# Side-chain requirements for a nanobody against a bacterial nucleotidyltransferase domain

A protein surface that mixes hydrocarbon with charge poses a chemical dilemma: a binder gains by shielding nonpolar groups from water, but pays for stripping water from the charges beside them. The site considered here, on a bacterial polymerase beta nucleotidyltransferase domain-containing protein, is such a surface, and the binder is a 121-residue nanobody.

Target sequence: MKKVKNYEIYNLVKQIVRIIRRYIPDKNYKIYLYGSWMKGNALPNSDIDIAIYGQTEVDALIMIKIKDEIENLPTLRSIDLIDLNLVSENFKVSILQKGEKVDG

Starting nanobody sequence: EVQLVESGGRLVRTGGSLRLSCAASGRVDSVRAMGWFRQAPGKEREVVAAIDMRTGSTWHADFVKGRFTISRDNAKNTVYLQMNSLKPEDTAVYYCAALEADRYRYNRLYWGQGTQVTVSS

Computed backbone of the complex, before any changes:
Amino acid sequence: MKKVKNYEIYNLVKQIVRIIRRYIPDKNYKIYLYGSWMKGNALPNSDIDIAIYGQTEVDALIMIKIKDEIENLPTLRSIDLIDLNLVSENFKVSILQKGEKVDG
Amino acid sequence: EVQLVESGGRLVRTGGSLRLSCAASGRVDSVRAMGWFRQAPGKEREVVAAIDMRTGSTWHADFVKGRFTISRDNAKNTVYLQMNSLKPEDTAVYYCAALEADRYRYNRLYWGQGTQVTVSS
């Protein structure tokens, strides 16, 4: 049961990364998983929190397309995508230090 | 919070034209981009066009290129979708969306209630 839940999340994260890379193929933009899944206290229905970070903020038109495709994924989970160039420095540092880099 | 109000959807004949409007209110200073989406019966929602509210750069889906044009009036925080050469396949509920970015909050998409466009043969 726990192994199946972890496998489901792993596959969903891979799908999210695949969507992002369709629009942002540049691997200098790193993708991180953070939040409760990285702290080990995720509940079965916990949100999936994804961050992207590169030299500059992601183009807003690109973000709209990525977010729309992520919203169409066949899951009941909330998926949040943030750009670390647009968050507070303390929050960015926390994710860069404690998050799991899942691509890039 | 950002509130979005769409207007302008109605019944038009094939080959006709229609202009949709979307007015944004509330915390509009944090809106990075706005766009139009549509959802036809039995189909998934799809992006039609988008505009960067800082630069004015636009994007249009291939299925509407040459027929639809997104534009803006920043003085009123309003975006428009000019729809020409309408086809029955364009029949859908059209939704306005706004991408908000705030330094202290997550990036969020806000949605309007939708406006119905029906194209008769």
């Amino acid at each position: 049961m726990k192994k199946v839940k972890n496998y489901e999340i792993y596959n969903l994260v891979k799908q999210i990364v695949r969507i992002i890379r369709r629009y942002i193929p540049d691997k200098n933009y790193k993708i991180y998983l953070y939040g409760s899944w990285m702290k080990g206290n995720a509940l079965p229905n916990s949100d999936i929190d994804i961050a992207i970070y590169g030299q500059t903020e992601v183009d807003a038109l690109i973000m709209i397309k990525i977010k729309d495709e992520i919203e169409n994924l066949p899951t009941l989970r909330s998926i949040d995508l943030i750009d670390l160039n647009l968050v507070s420095e303390n929050f960015k540092v926390s994710i860069l230090q404690k998050g799991e880099k899942v691509d890039g | 919070e950002v509130q979005l109000v769409e207007s302008g959807g109605r019944l038009v004949r094939t080959g006709g034209s229609l202009r949709l409007s979307c007015a944004a209110s509330g915390r509009v200073d944090s809106v990075r981009a706005m766009g139009w989406f549509r959802q036809a019966p039995g189909k998934e929602r799809e992006v039609v066009a988008a505009i960067d509210m800082r630069t004015g750069s636009t994007w249009h889906a291939d299925f509407v290129k040459g027929r639809f044009t997104i534009s803006r009036d920043n003085a009123k925080n309003t975006v428009y979708l000019q729809m020409n050469s309408l086809k029955p396949e364009d029949t859908a509920v059209y939704y306005c969306a706004a991408l908000e970015a705030d330094r202290y909050r997550y990036n969020r998409l806000y949605w309007g209630q939708g406006t119905q466009v029906t194209v008769s043969s």

Every structure and effect described here comes from computational prediction, not measurement. Numbering is sequential along each chain and follows no antibody scheme. Each round mutates the best nanobody so far, called the parent sequence, and only improvements are carried forward.

## 1. Leu99Val

Leu99, in the nanobody's third complementarity-determining region (CDR3), rests against Ala60, Ile64 and Lys67 on a target helix. Consider Leu99Val: relative to the parent sequence, predicted affinity is lowered. Valine retains only the Ile64 contact, probably because it is too short to span this part of the helix.

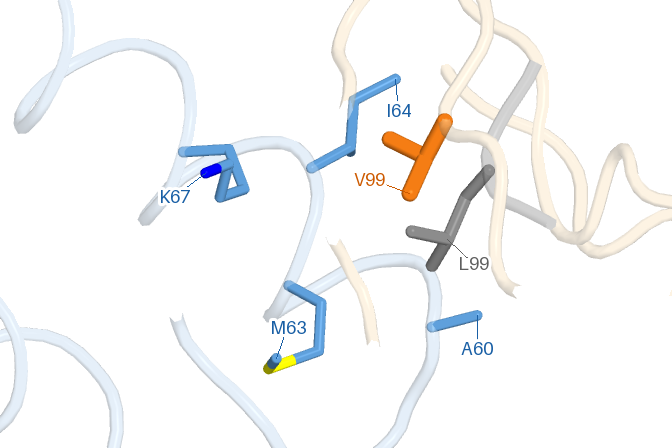
Leu99Val, with the old side chain in gray, the new one in orange, and target Ala60, Met63, Ile64 and Lys67 in blue. These views use one predicted model apiece and draw its polar contacts as dashes; only those that persist from model to model count as bonds in the text.

## 2. Leu109Lys

Leu109 of CDR3 lies against target Lys67. Put simply, Leu109Lys is predicted to make the nanobody hold the target far less tightly. No reliable pose emerges, so repulsion between the two lysines is only a plausible explanation.

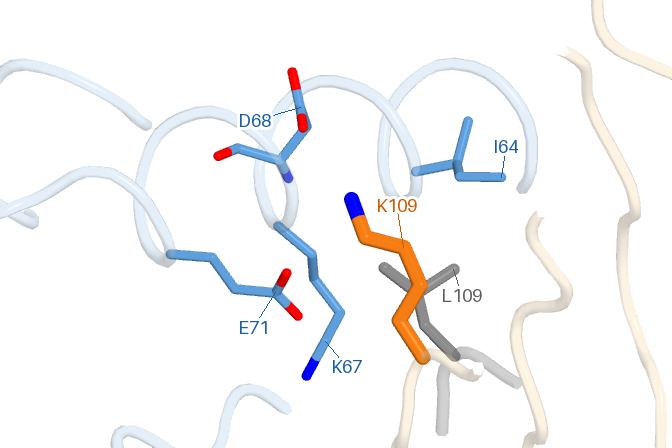
Leu109Lys with target Ile64, Lys67, Asp68 and Glu71.

## 3. Asn107Leu

Asn107 of CDR3 forms a backbone hydrogen bond with target Lys67. As modelled, Asn107Leu is a large gain for binding, and it enters the parent sequence. Leucine keeps that bond, packs against target Met63, Lys67 and Leu81, and adds a hydrogen bond between its backbone and that of Leu81. A nonpolar side chain appears to suit this junction of helix and strand, where it may also position the backbone for pairing.

Elsewhere, nanobody Arg45 gains a hydrogen bond to target Asn72 and nanobody Arg105 meets target Val87, while nanobody Leu99 loses contact with target Ala60.

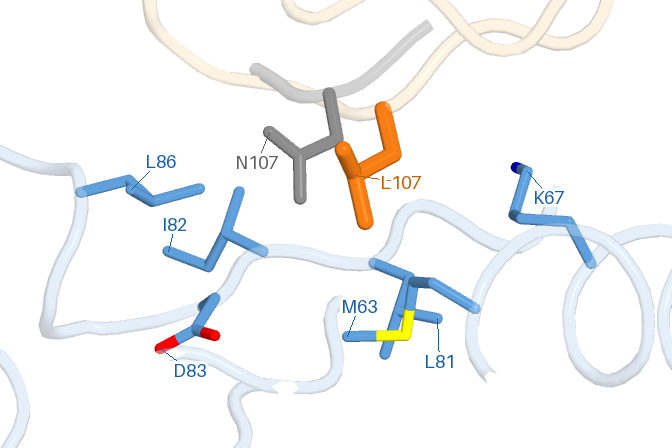
Asn107Leu with target residues including Met63, Lys67 and Leu81.

## 4. Ser57Asp

Ser57 of CDR2 only grazes target Leu61. Relative to the parent sequence, Ser57Asp does not appreciably alter the predicted association. Aspartate makes the same marginal contact, and its charge probably stays in water.

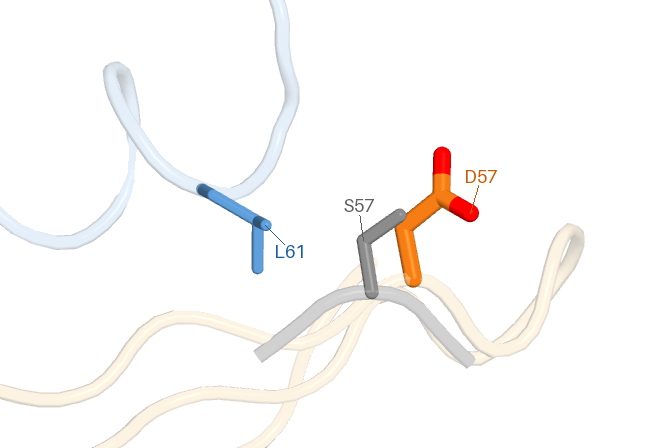
Ser57Asp with target Leu61.

## 5. Arg105Leu

Arg105 of CDR3 donates a hydrogen bond to the backbone of target Leu86 and leans on the adjacent Val87. With Arg105Leu, predicted affinity is neither clearly raised nor lowered. Leucine preserves the packing without the hydrogen bond, suggesting that this bond contributes little on balance.

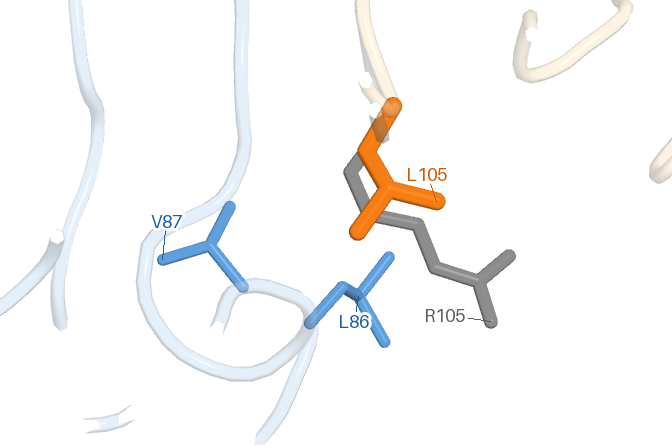
Arg105Leu with target Leu86 and Val87.

## 6. Trp59Tyr

Trp59 of CDR2 sits against target Lys65. In simple terms, Trp59Tyr is expected to leave the nanobody bound about as tightly as before. Tyrosine merely brushes target Leu61 and Lys65, so close packing by the larger ring seems dispensable.

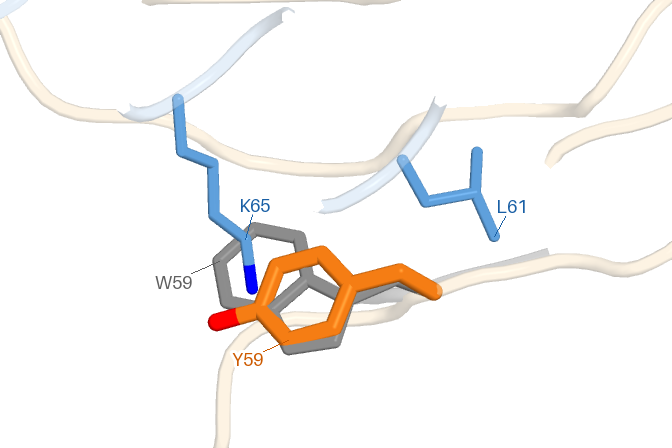
Trp59Tyr with target Leu61 and Lys65.

## 7. Arg103Glu

Arg103 of CDR3 has no persistent contact with the target. On the computed evidence, Arg103Glu is of little consequence for binding. Glutamate also finds no steady partner, which likely explains why the charge reversal is tolerated.

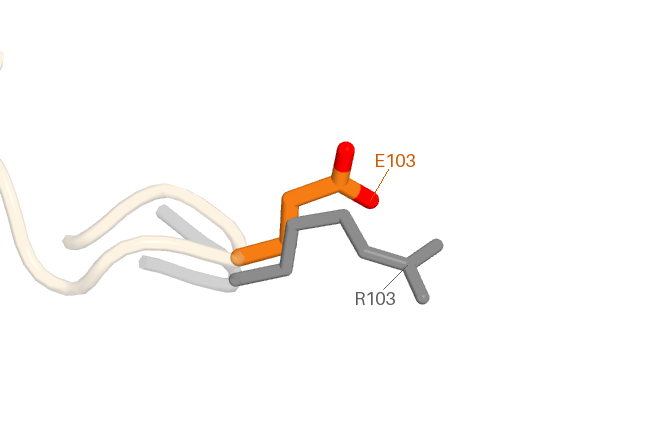
Arg103Glu, with no target residue near enough to be drawn.

## 8. Leu109Gln

In the current parent sequence, Leu109 of CDR3 nestles among target Ile64, Lys67, Asp68 and Glu71. Relative to that parent, Leu109Gln greatly weakens the predicted association. Glutamine retains only the Lys67 contact, while nanobody Arg45 loses its bond to target Asn72 and nanobody Leu107 its packing against Lys67. Although three of the four surrounding residues are charged, their hydrocarbon stems probably form a nonpolar seat that suits an amide poorly.

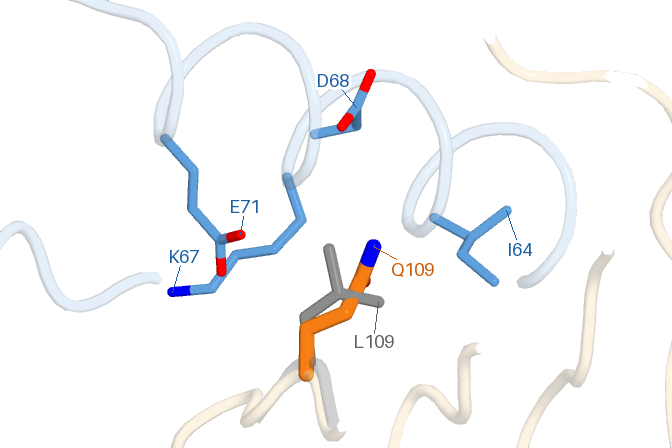
Leu109Gln with target Ile64, Lys67, Asp68 and Glu71.

## 9. Leu109Trp

Tryptophan now replaces the same leucine among target Ile64, Lys67, Asp68 and Glu71. With Leu109Trp, predicted affinity falls far below that of the parent sequence. The ring reaches all but Asp68, yet nanobody Leu107 no longer packs against target Lys67, and framework Trp111 loses its hydrogen bond to target Glu71. Taken with the lysine and glutamine variants, this implies that the position needs leucine's size and shape as well as its nonpolar character.

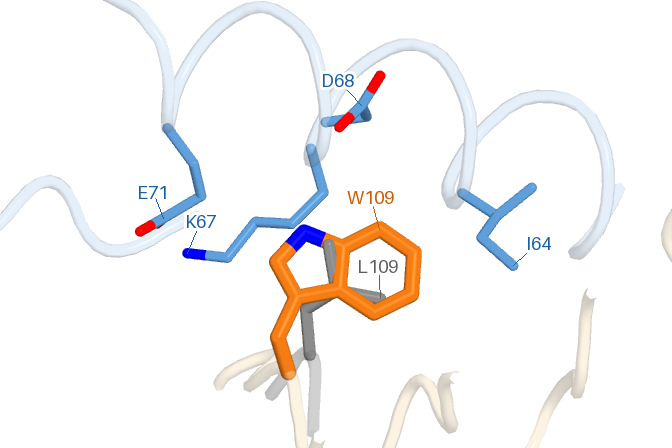
Leu109Trp with target Ile64, Lys67, Asp68 and Glu71.

## 10. Ser57Tyr

Ser57 of CDR2 lies at the fringe of the interface, just reaching target Leu61. Put simply, Ser57Tyr leaves the modelled grip much as it was. Even this large ring only skims Leu61, consistent with a position that faces mostly solvent.

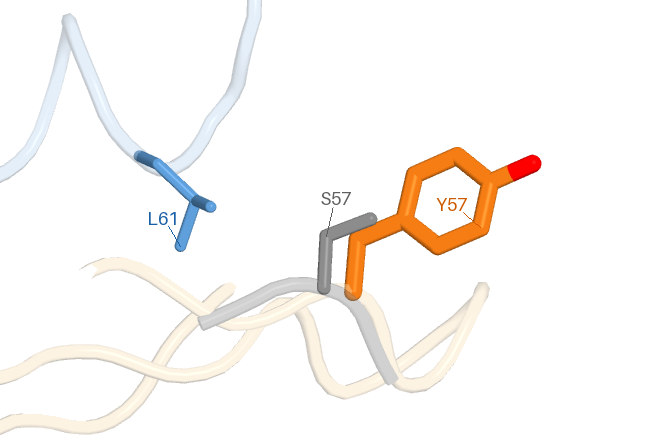
Ser57Tyr with target Leu61.

## 11. Leu99Trp

Leu99 of CDR3 now contacts target Met63, Ile64 and Lys67. As modelled, Leu99Trp is a large loss for binding. The complex cannot be placed with confidence, so the new contacts are unknown. Since the smaller valine also fares worse, a reasonable inference is that the space fits leucine closely and tryptophan overfills it.

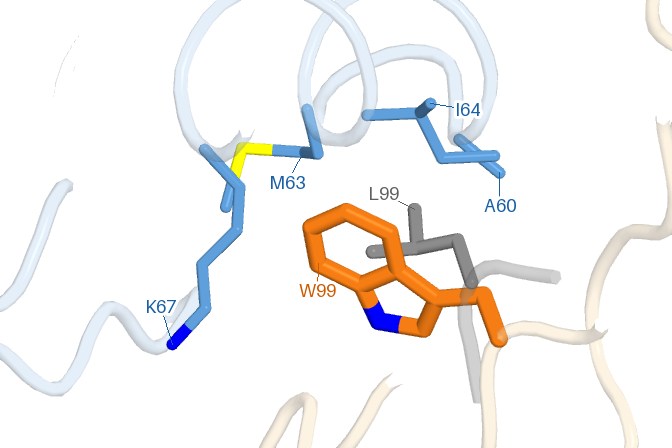
Leu99Trp with target Ala60, Met63, Ile64 and Lys67.

## 12. Arg54Asn

Arg54 of CDR2 forms a salt bridge with Glu57 in a target loop. Relative to the parent sequence, Arg54Asn leaves the computed association essentially unaltered. Asparagine makes no lasting contact, so the ion pair may do little more than repay the cost of partly dehydrating its charges.

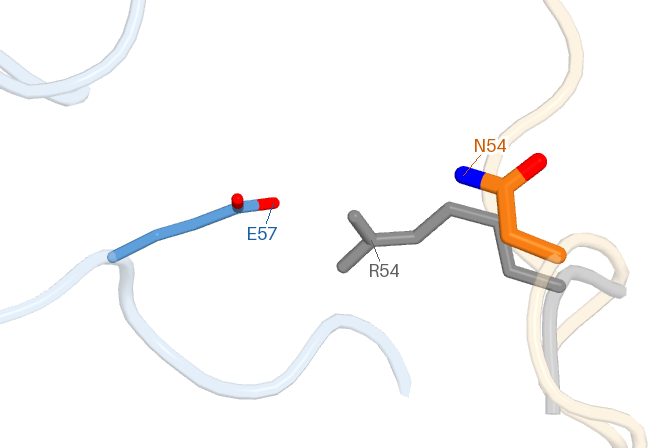
Arg54Asn with target Glu57.

## 13. Tyr106Pro

Tyr106 of CDR3 lies over Asp80 and Ile82 on the target strand. Consider Tyr106Pro: predicted affinity is raised, and the mutation joins the parent sequence. Proline touches the same two residues, but the contacts around it shift. Nanobody Arg103 and Tyr104 now pack against target Ser88, and Arg103 also forms a hydrogen bond with it, backbone to backbone. Meanwhile, nanobody Arg105 leaves target Val87, and nanobody Leu107 loses both its packing and its hydrogen bond with target Lys67. Proline restricts backbone rotation, so the benefit may come from a loop shape better matched to the target.

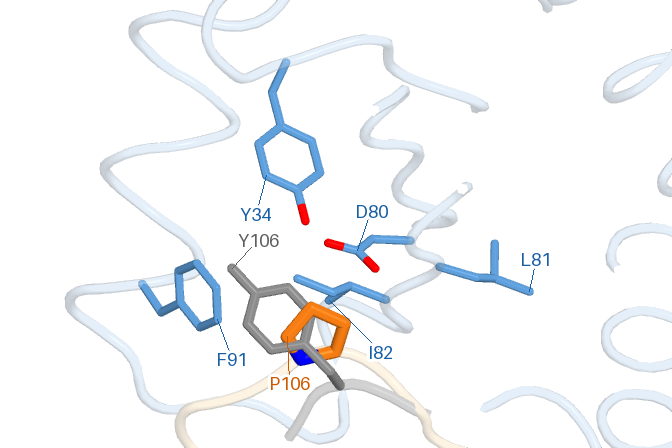
Tyr106Pro with target Tyr34, Asp80, Leu81, Ile82 and Phe91.

## 14. Met34Thr

Met34 of CDR1 makes only glancing contact with target Ile64. In simple terms, Met34Thr is predicted to leave the nanobody attached about as firmly as before. Threonine is similarly peripheral, and although the neighboring Ala33 gains contact with target Ile64, this apparently adds little.

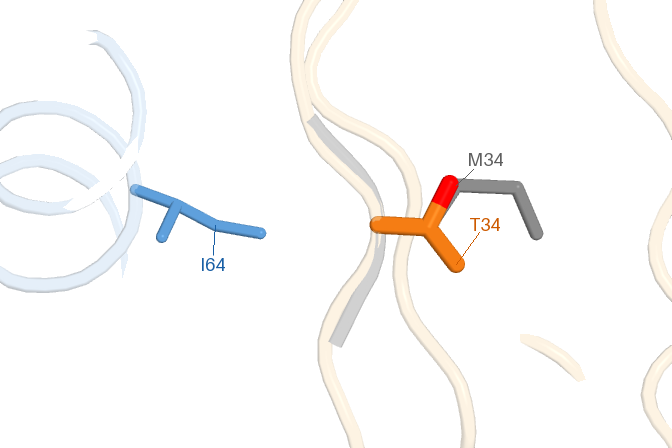
Met34Thr with target Ile64.

## 15. Arg32Ile

Arg32 of CDR1 forms a salt bridge with target Glu57 and rests on target Leu86. On the computed evidence, Arg32Ile is a gain for binding, and it is carried forward. Isoleucine gives up both contacts and settles against target Ala60. Covering this small nonpolar residue may be worth more than an ion pair that requires a flexible arginine to be held still.

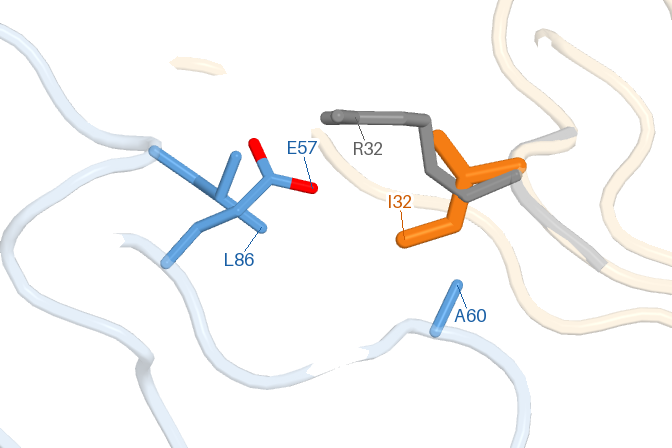
Arg32Ile with target Glu57, Ala60 and Leu86.

## 16. Ser57Thr

Ser57 of CDR2 still has only a faint contact with target Leu61. Relative to the parent sequence, Ser57Thr does not noticeably change the predicted association. Threonine engages Leu61 no more than aspartate or tyrosine does, again suggesting that this position contributes little.

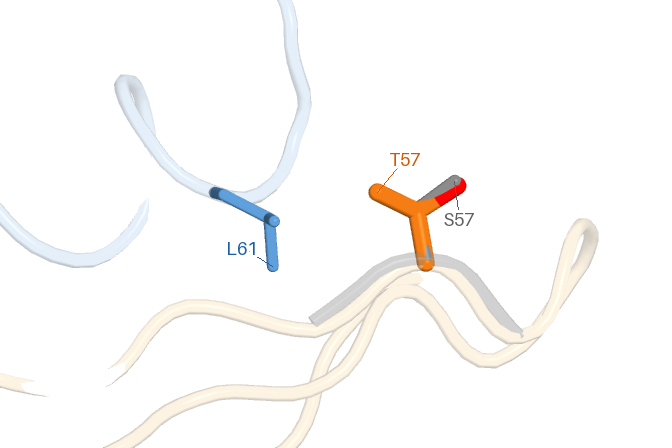
Ser57Thr with target Leu61.

## 17. Arg103Lys

Arg103 of CDR3 now packs against target Ser88 and shares a main-chain hydrogen bond with it. With Arg103Lys, predicted affinity is neither clearly raised nor lowered. Lysine loses the packing but keeps the bond, presumably because a link between backbones depends little on the side chain.

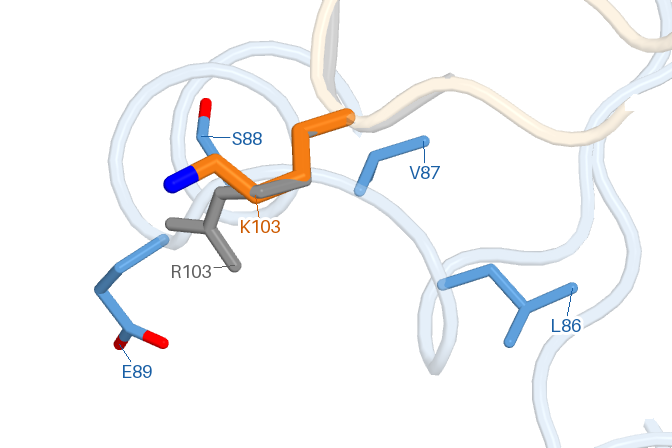
Arg103Lys with target Leu86, Val87, Ser88 and Glu89.

## The resulting design and the preferences of the site

The best design combines Asn107Leu, Tyr106Pro and Arg32Ile. It is predicted to bind far better than the starting nanobody, and its interface is modelled with confidence.

Final nanobody sequence: EVQLVESGGRLVRTGGSLRLSCAASGRVDSVIAMGWFRQAPGKEREVVAAIDMRTGSTWHADFVKGRFTISRDNAKNTVYLQMNSLKPEDTAVYYCAALEADRYRPLRLYWGQGTQVTVSS

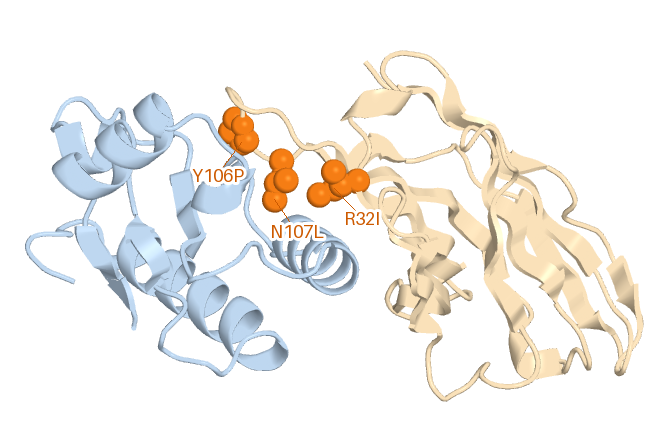
The final complex, with the target in pale blue, the nanobody in pale orange, and the mutated side chains Ile32, Pro106 and Leu107 as orange spheres.

The predictions chiefly favor three leucines in CDR3. Leu99 and Leu109 cover the target helix around Ile64 and Lys67, while Leu107 spans target Met63 and Leu81 and pairs with the strand's backbone. They also favor proline at nanobody position 106, probably for the loop shape that reaches target Ser88, and nonpolar isoleucine over arginine at position 32, beside target Ala60. Framework Phe37, Arg45, Val47 and Trp111 add contacts along the helix, although their importance is untested.

Nanobody positions 34, 54, 57, 59, 103 and 105 tolerate the substitutions examined without benefiting from them, and either salt bridge to target Glu57 can be given up singly. What the predictions disfavor is shortening or greatly enlarging the side chain at position 99, and placing a charged, polar or bulky aromatic residue at position 109. Despite its many charges, this site is modelled as preferring closely fitted aliphatic side chains, supported by backbone hydrogen bonds.